Biochemist: The target is phosphoglycerate mutase from an unclassified Roseivirga: MKRIALLLFISALAINVNAQTDVTTFILVRHAEKSKDDPRDPSLSEEGIKRAESLNKILMQADIAALYSTPYKRTKSTVQPIADAKGLEINIYDPRSADFLKDIMEKHKGKTVVISGHSNTTPLVANLLTGSDQFKQLSEDDYSKIYMVSVSEIGKGTATILTY

The starting nanobody is: QVQLVESGGGLVQPGGSLRLSCAASRSNSIFPSMGWYRQAPGKERESVASHGYFGSTKYADSVKGRFTISRDNAKNTVYLQMNSLKPEDTAVYYCTTKDAVDGRLSWGQGTQVTVSS

The predicted pose of the binder on its target:
């Protein structure tokens, strides 16, 4: 009670600061280049393995709280170098679910998470976070995009796209 | 598997209106596209209208200006307001959803629309 009353007293001077205390960063990638070893669940190709290692180097200095992947070898392997380097587990998510982003926000509010997905689901997640339809399905040969989305409220995020 | 339940079909006079609705069985699912197809007897099924999750719409040329698609994402429900109906609009109307992962369409059982004097 007294802590809430103190926050309300201070909030008379800084109300917008409390609304913006936690920004969660979502780093979204498509799985790296795939091989042809299994038509339904291919592994990464040699190029894909090098790309996954490059992603780890790019994110080496980031304080990653969690990794998320769909349940496929190529999406898991794309973030496996980060998992190994940082001692993180790879959590499985369902891109069909409306709840997975809310669940991630509740667990990792104010932190940075990496989400590995597919040519269609990765832009869809970016659109869900930003509340827009601006991100289109990636072409089949485009493995190079990193979507960095800063979110205080799902549906109002701000995205920057990097190429690697 | 998603189940789709259409409603709102029926018999109407030329120039009349009907409003179709279709609810998906899983309210906590994301569908990148929901829409309507129709099939007249002896003809191929054709796209009528589709609605993206964030507001984009597409219409067949034959219905532009007469039909309006809308969507309530919280209920995973899509609507088709059909105005200025013509005998050529007589068909079974099927609700569709697109799967977020594999892009395949799921189909409702259909609802009959008959435009006849």
């Amino acid at each position: 009670m007294k802590r809430i009353a103190l926050l309300l007293f201070i909030s008379a001077l800084a109300i917008n600061v409390n609304a913006q205390t936690d920004v969660t960063t979502f780093i979204l990638v498509r799985h790296a280049e795939k091989s042809k070893d299994d038509p339904r669940d291919p592994s990464l190709s040699e190029e894909g393995i090098k790309r996954a290692e490059s992603l780890n180097k790019i994110l080496m200095q980031a304080d990653i709280a969690a990794l998320y992947s769909t349940p496929y070898k190529r999406t898991k392997s794309t973030v496996q170098p980060i998992a190994d380097a940082k001692g993180l587990e790879i959590n499985i998510y369902d891109p069909r679910s409306a709840d997975f982003l809310k669940d991630i926000m509740e667990k990792h509010k104010g932190k940075t998470v990496v989400i590995s997905g597919h040519s269609n689901t990765t832009p869809l997640v970016a659109n869900l976070l930003t509340g827009s339809d601006q991100f289109k399905q990636l072409s089949e040969d485009d493995y190079s995009k990193i979507y960095m989305v800063s979110v205080s409220e799902i549906g109002k995020g701000t995205a920057t796209i990097l190429t690697y | 598997q998603v189940q789709l339940v259409e409603s709102g079909g029926g018999l109407v006079q030329p120039g009349g209106s009907l409003r179709l609705s279709c609810a998906a069985s899983r309210s906590n699912s994301i569908f990148p596209s929901m829409g309507w197809y129709r099939q007249a007897p002896g003809k191929e099924r054709e796209s009528v209208a589709s609605h993206g999750y964030f507001g984009s719409t597409k219409y067949a040329d034959s219905v532009k200006g007469r039909f309006t698609i809308s969507r309530d994402n919280a209920k995973n429900t899509v609507y088709l307001q059909m105005n200025s109906l013509k005998p050529e609009d007589t068909a079974v109307y099927y609700c569709t959803t697109k799967d977020a992962v594999d892009g395949r369409l799921s189909w409702g059982q259909g609802t009959q629309v008959t435009v006849s004097s």

Structural biologist: All structures and binding effects here are computed predictions, so experiments might show something different.

Biochemist: With each chain numbered sequentially, how does the binder compare with the starting design following I30G?

Structural biologist: It is predicted to bind far worse. In CDR1, I30 makes a backbone hydrogen bond with target R96 and rests against A98, L124 and L128. Glycine yields no reliable pose, suggesting that this hydrophobic patch needs a side chain.

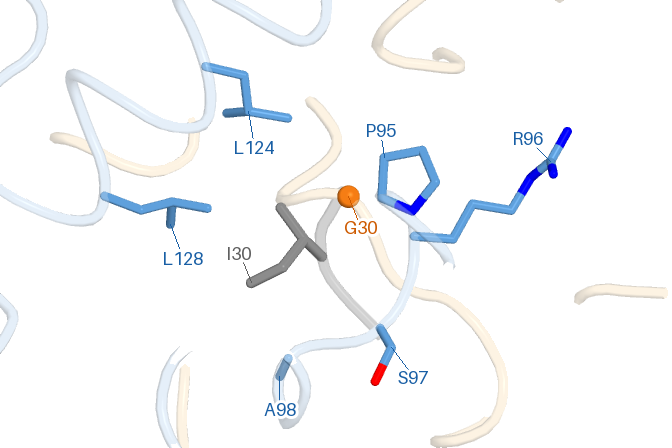
I30G overlaid on the earlier pose, with the old side chain gray, the new residue orange and target residues, including L124 and L128, blue. Each close-up shows one of several predicted models, with close polar atoms joined by dashes; the text goes by what most predictions agree on, which may be fewer bonds.

Biochemist: Does I30F+Y53R retain less affinity than the template, our best design so far?

Structural biologist: Yes, far less is predicted, and its placement is uncertain. Both I30 and CDR2's Y53 touch target L128. Phenylalanine might crowd that patch, or arginine's charge might suit it poorly.

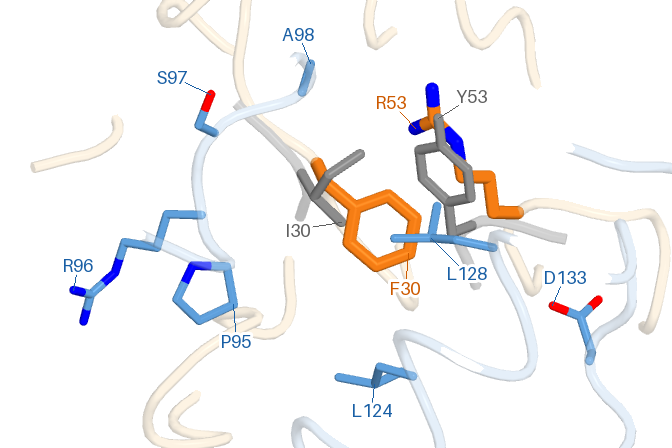
I30F+Y53R near target A98, L124 and L128.

Biochemist: Would you label N28T+F54M a gain, a loss or neutral?

Structural biologist: A large predicted loss. Binder N28 pairs backbones with target A98, while F54 covers target N127, L128 and G131 through D133. Without a dependable pose, neither mutation can be singled out.

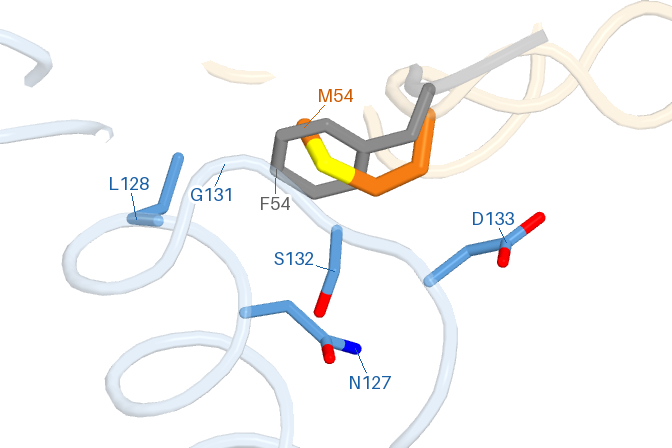
F54M overlaid on the earlier pose beside target L128 and D133.

Biochemist: What happens to affinity with S29L+G52S?

Structural biologist: Predicted affinity rises, making this the template. Binder L29 leans on target R96, which serine only grazed. In CDR2, S52 offers a hydrogen bond to target D133, where glycine had no stable contact. Binder F54 also trades target G131 for L124. Either mutation could be responsible.

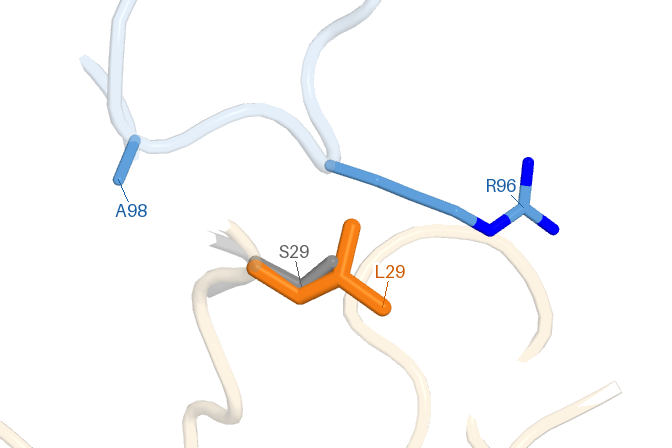
S29L beside target R96 and A98.

Biochemist: Would A100F+D102S be a gain or a loss?

Structural biologist: A large predicted loss, with no convincing pose. In CDR3, A100 sits against target R96, which D102 only brushes. There may be too little room for a ring.

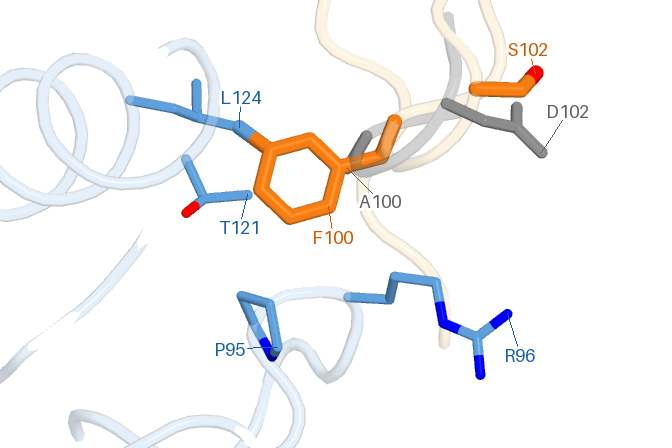
A100F+D102S near target P95, R96 and L124.

Biochemist: Following N28E+Y53T, how does binding compare with the template?

Structural biologist: It is modelled as far worse. The mutations replace binder N28, bonded to target A98's backbone, and the ring touching target L128. The complex is too uncertain to show which matters.

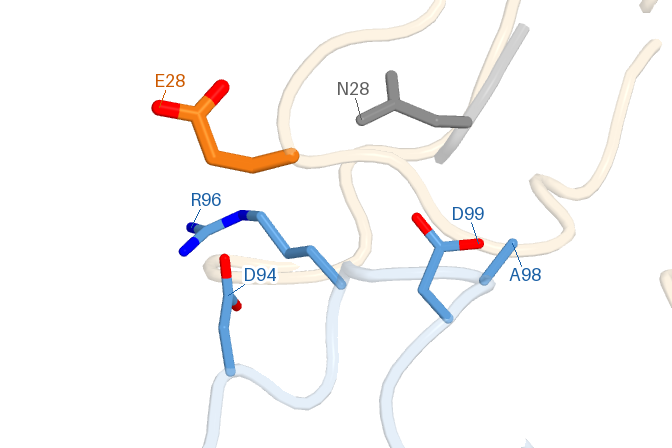
N28E overlaid on the earlier pose near target A98 and D99.

Biochemist: Does S56H+D102F retain less affinity?

Structural biologist: Yes, far less in the prediction. CDR2's S56 hydrogen-bonds to target D133, whereas histidine merely rests against it. Binder F102 skims target N120, and binder D99 loses its salt bridge to target R96. Both polar losses plausibly contribute.

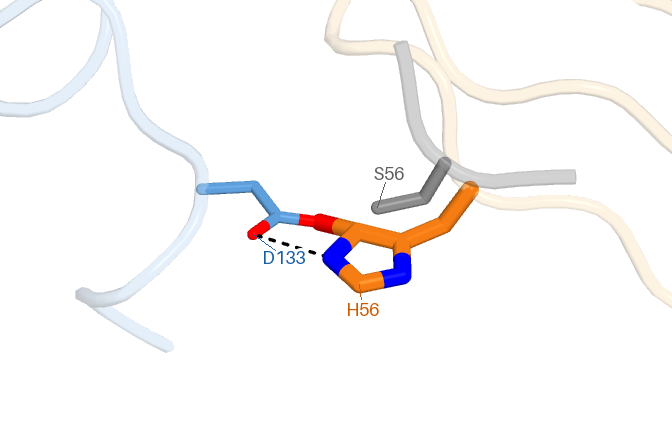
S56H beside target D133.

Biochemist: Is A100V a gain, a loss or neutral?

Structural biologist: A predicted loss. Valine keeps target R96, adds P95 and L124, and hydrogen-bonds through its backbone to N120. However, binder D99 stops packing against R96, so the added bulk may disturb a useful neighbour.

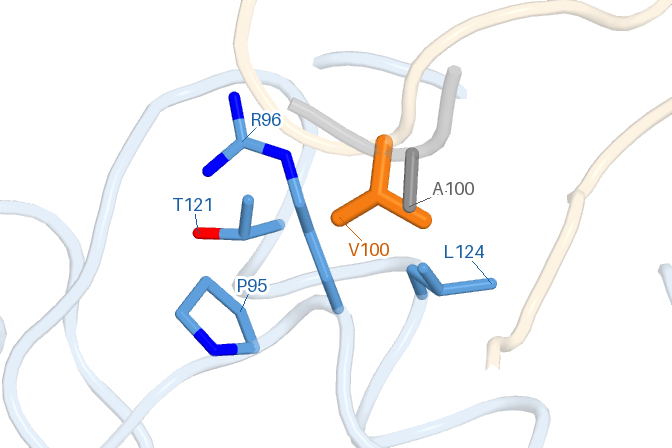
A100V among target P95, R96 and L124.

Biochemist: What happens to affinity when F54V is introduced?

Structural biologist: Computed affinity rises, and the mutation joins the template. Valine keeps target L128, S132 and D133, gives up L124 and N127, and picks up G131. A compact hydrophobic group may fit this target loop better than a ring.

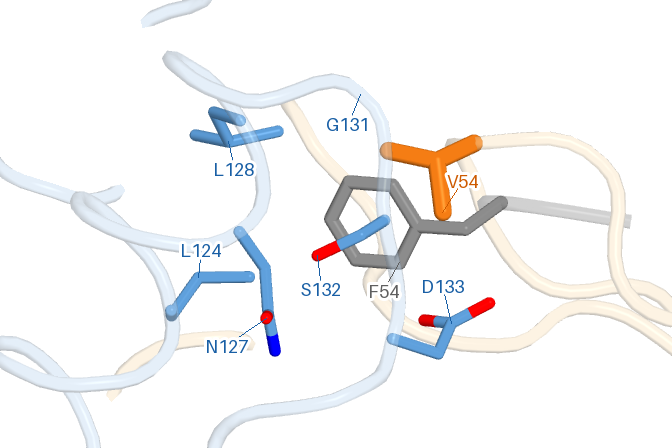
F54V beside target L128 and G131 through D133.

Biochemist: Would P32V be a gain or a loss?

Structural biologist: A large predicted loss. Either CDR1 residue touches target L124, so the local contact doesn't explain it. Binder A100 loses its packing against target R96, hinting that proline's rigidity helps position other parts of the interface.

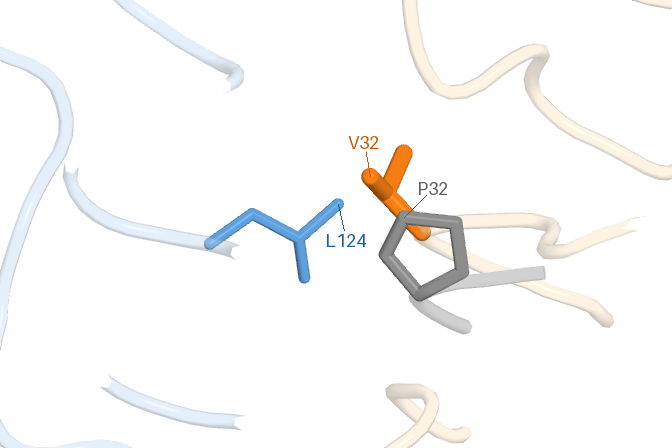
P32V beside target L124.

Biochemist: Following I30V, how does the binder compare with the template?

Structural biologist: It is predicted to bind comparably, and I30 stays. Valine loses target S97 but preserves the backbone bond to R96 and packing with A98 and L128. A shorter branched hydrophobe apparently suffices.

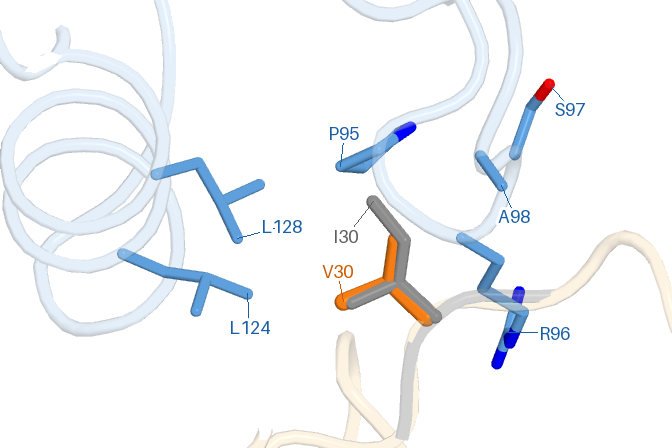
I30V near target R96, A98 and L128.

Biochemist: Does L29D+S56L retain less affinity?

Structural biologist: Yes, less is predicted. Binder D29 hardly reaches target R96, where leucine packed. Binder L56 touches target S132 and D133 but lacks serine's hydroxyl. D133 loses its hydrogen bonds from binder positions 52 and 56, plus contact with V54, which may leave its charge poorly satisfied.

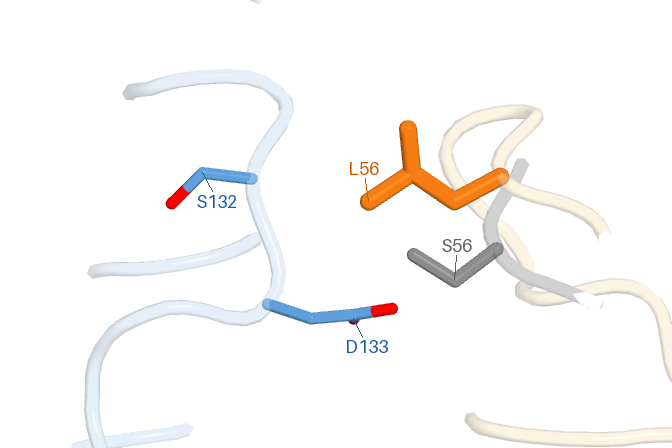
S56L beside target S132 and D133.

Biochemist: How would you label L29S+V101L: gain, loss or neutral?

Structural biologist: A predicted gain, and the new template. In CDR3, L101 reaches target Y72 while keeping valine's contacts with P95, R96 and N120. The restored binder S29 only grazes R96, but binder D102 now forms a salt bridge with it, although binder R26 brings a like charge close. Leucine's reach may help, but this round doesn't isolate it.

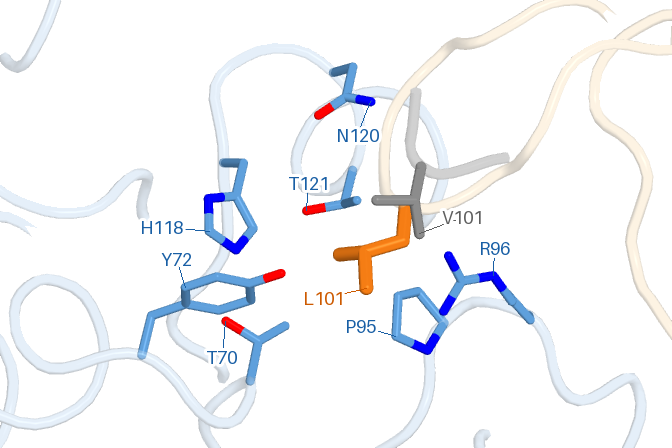
V101L among target Y72, P95, R96 and N120.

Biochemist: What happens to affinity with N28L+S29N?

Structural biologist: Predicted affinity falls sharply, with no trustworthy pose. In the template, N28 hydrogen-bonds to target D99 as well as A98's backbone, while S29 makes little contact. Leucine's side chain cannot hydrogen-bond, which is one possible cause.

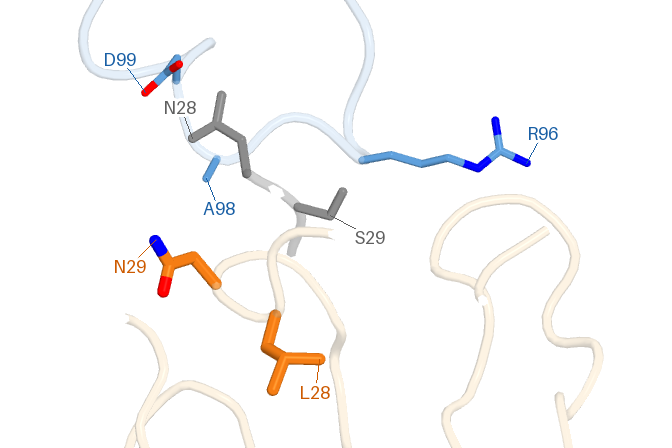
N28L+S29N overlaid on the earlier pose near target R96, A98 and D99.

Biochemist: Would V54H+D102E be a gain or a loss?

Structural biologist: A large predicted loss. Binder H54 gains target N127 and a hydrogen bond to S132's backbone, but leaves D133. Binder E102 only brushes target N120, and the salt bridges from binder positions 99 and 102 to R96 disappear, perhaps outweighing the new bond.

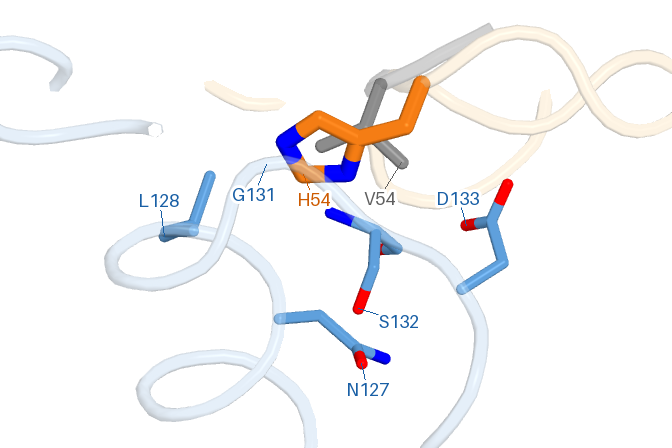
V54H beside target N127, S132 and D133.

Biochemist: Following N28G+D99Y, how does binding compare?

Structural biologist: It is predicted to be far worse, and no clear pose emerges. Glycine removes the amide near target D99, while tyrosine replaces the binder's own D99, a charge partner for target R96. Either could be costly.

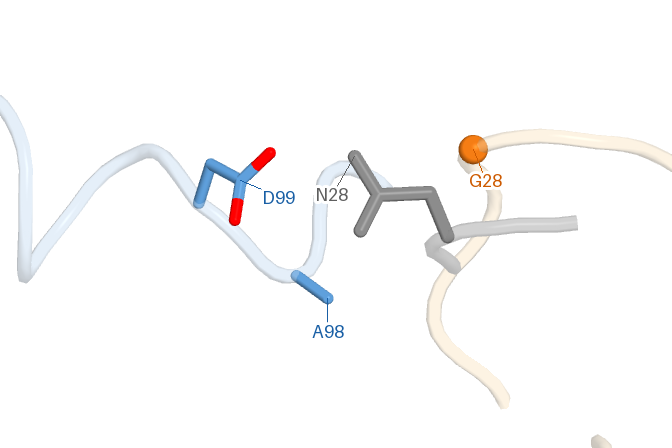
N28G overlaid on the earlier pose beside target A98 and D99.

Biochemist: Does A100Y retain less affinity?

Structural biologist: Yes, far less by prediction, and the binder cannot be placed reliably. Together with the valine and phenylalanine rounds, this suggests that alanine's spot against target R96 suits a small residue.

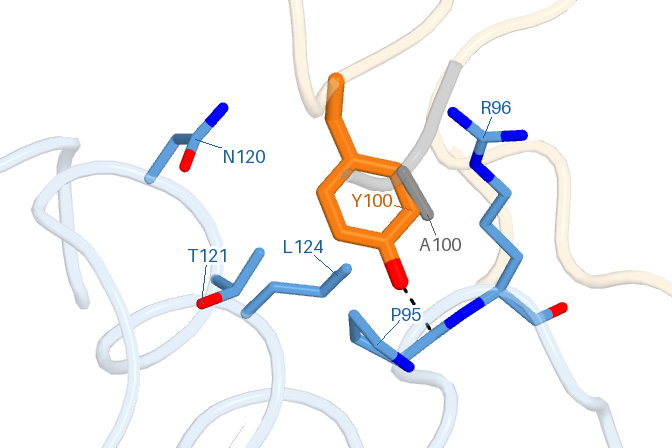
A100Y near target R96, N120 and L124.

Biochemist: Is Y53R+S56T a gain, a loss or neutral?

Structural biologist: A predicted loss. Binder R53 still touches target L128, but binder I30 and V54 no longer do. Binder T56 keeps a hydrogen bond to target D133 but lacks serine's additional backbone bond. Looser packing around L128 may contribute.

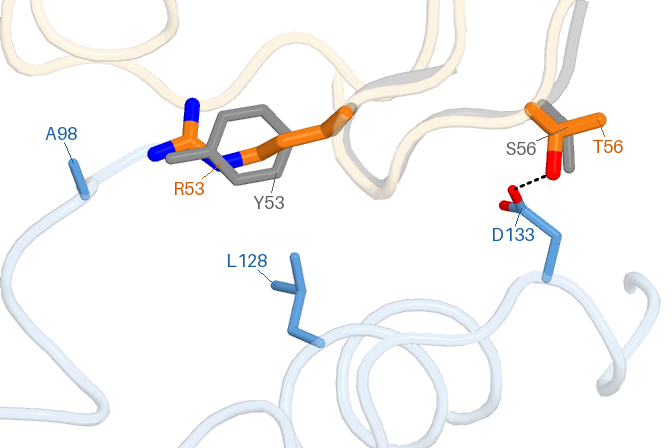
Y53R+S56T near target A98, L128 and D133.

Biochemist: Which design comes out best overall?

Structural biologist: The one carrying G52S+F54V+V101L, predicted to bind far better than the start, with a confidently modelled interface: QVQLVESGGGLVQPGGSLRLSCAASRSNSIFPSMGWYRQAPGKERESVASHSYVGSTKYADSVKGRFTISRDNAKNTVYLQMNSLKPEDTAVYYCTTKDALDGRLSWGQGTQVTVSS

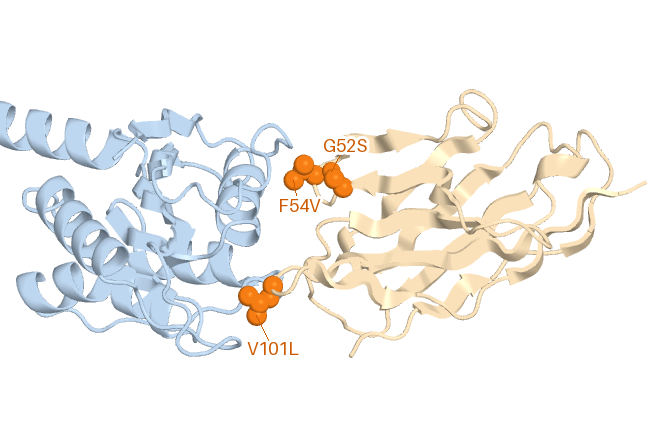
The final complex, with the target pale blue, the binder pale orange and side chains that differ from the start as orange spheres.

Biochemist: What does this target want from a binder?

Structural biologist: The predictions favor hydrophobic packing flanked by polar partners for target R96 and D133. In CDR1, that means isoleucine or valine at 30 against target A98 and L128, proline at 32 against L124, and probably asparagine at 28 for hydrogen bonding, though it never changes alone.

In CDR2, they favor Y53 and a compact V54 against target L128, with serines at 52 and 56 bonding to D133. In CDR3, the favored design has aspartates at 99 and 102 for target R96, a small alanine at 100, and leucine at 101 reaching target Y72. Of these CDR2 and CDR3 preferences, only those at 54 and 100 rest on single mutations.

The predictions argue against glycine at binder position 30, valine at 32, bulk at 100, and combinations that strip target R96 or D133 of polar partners, even when they add contacts elsewhere.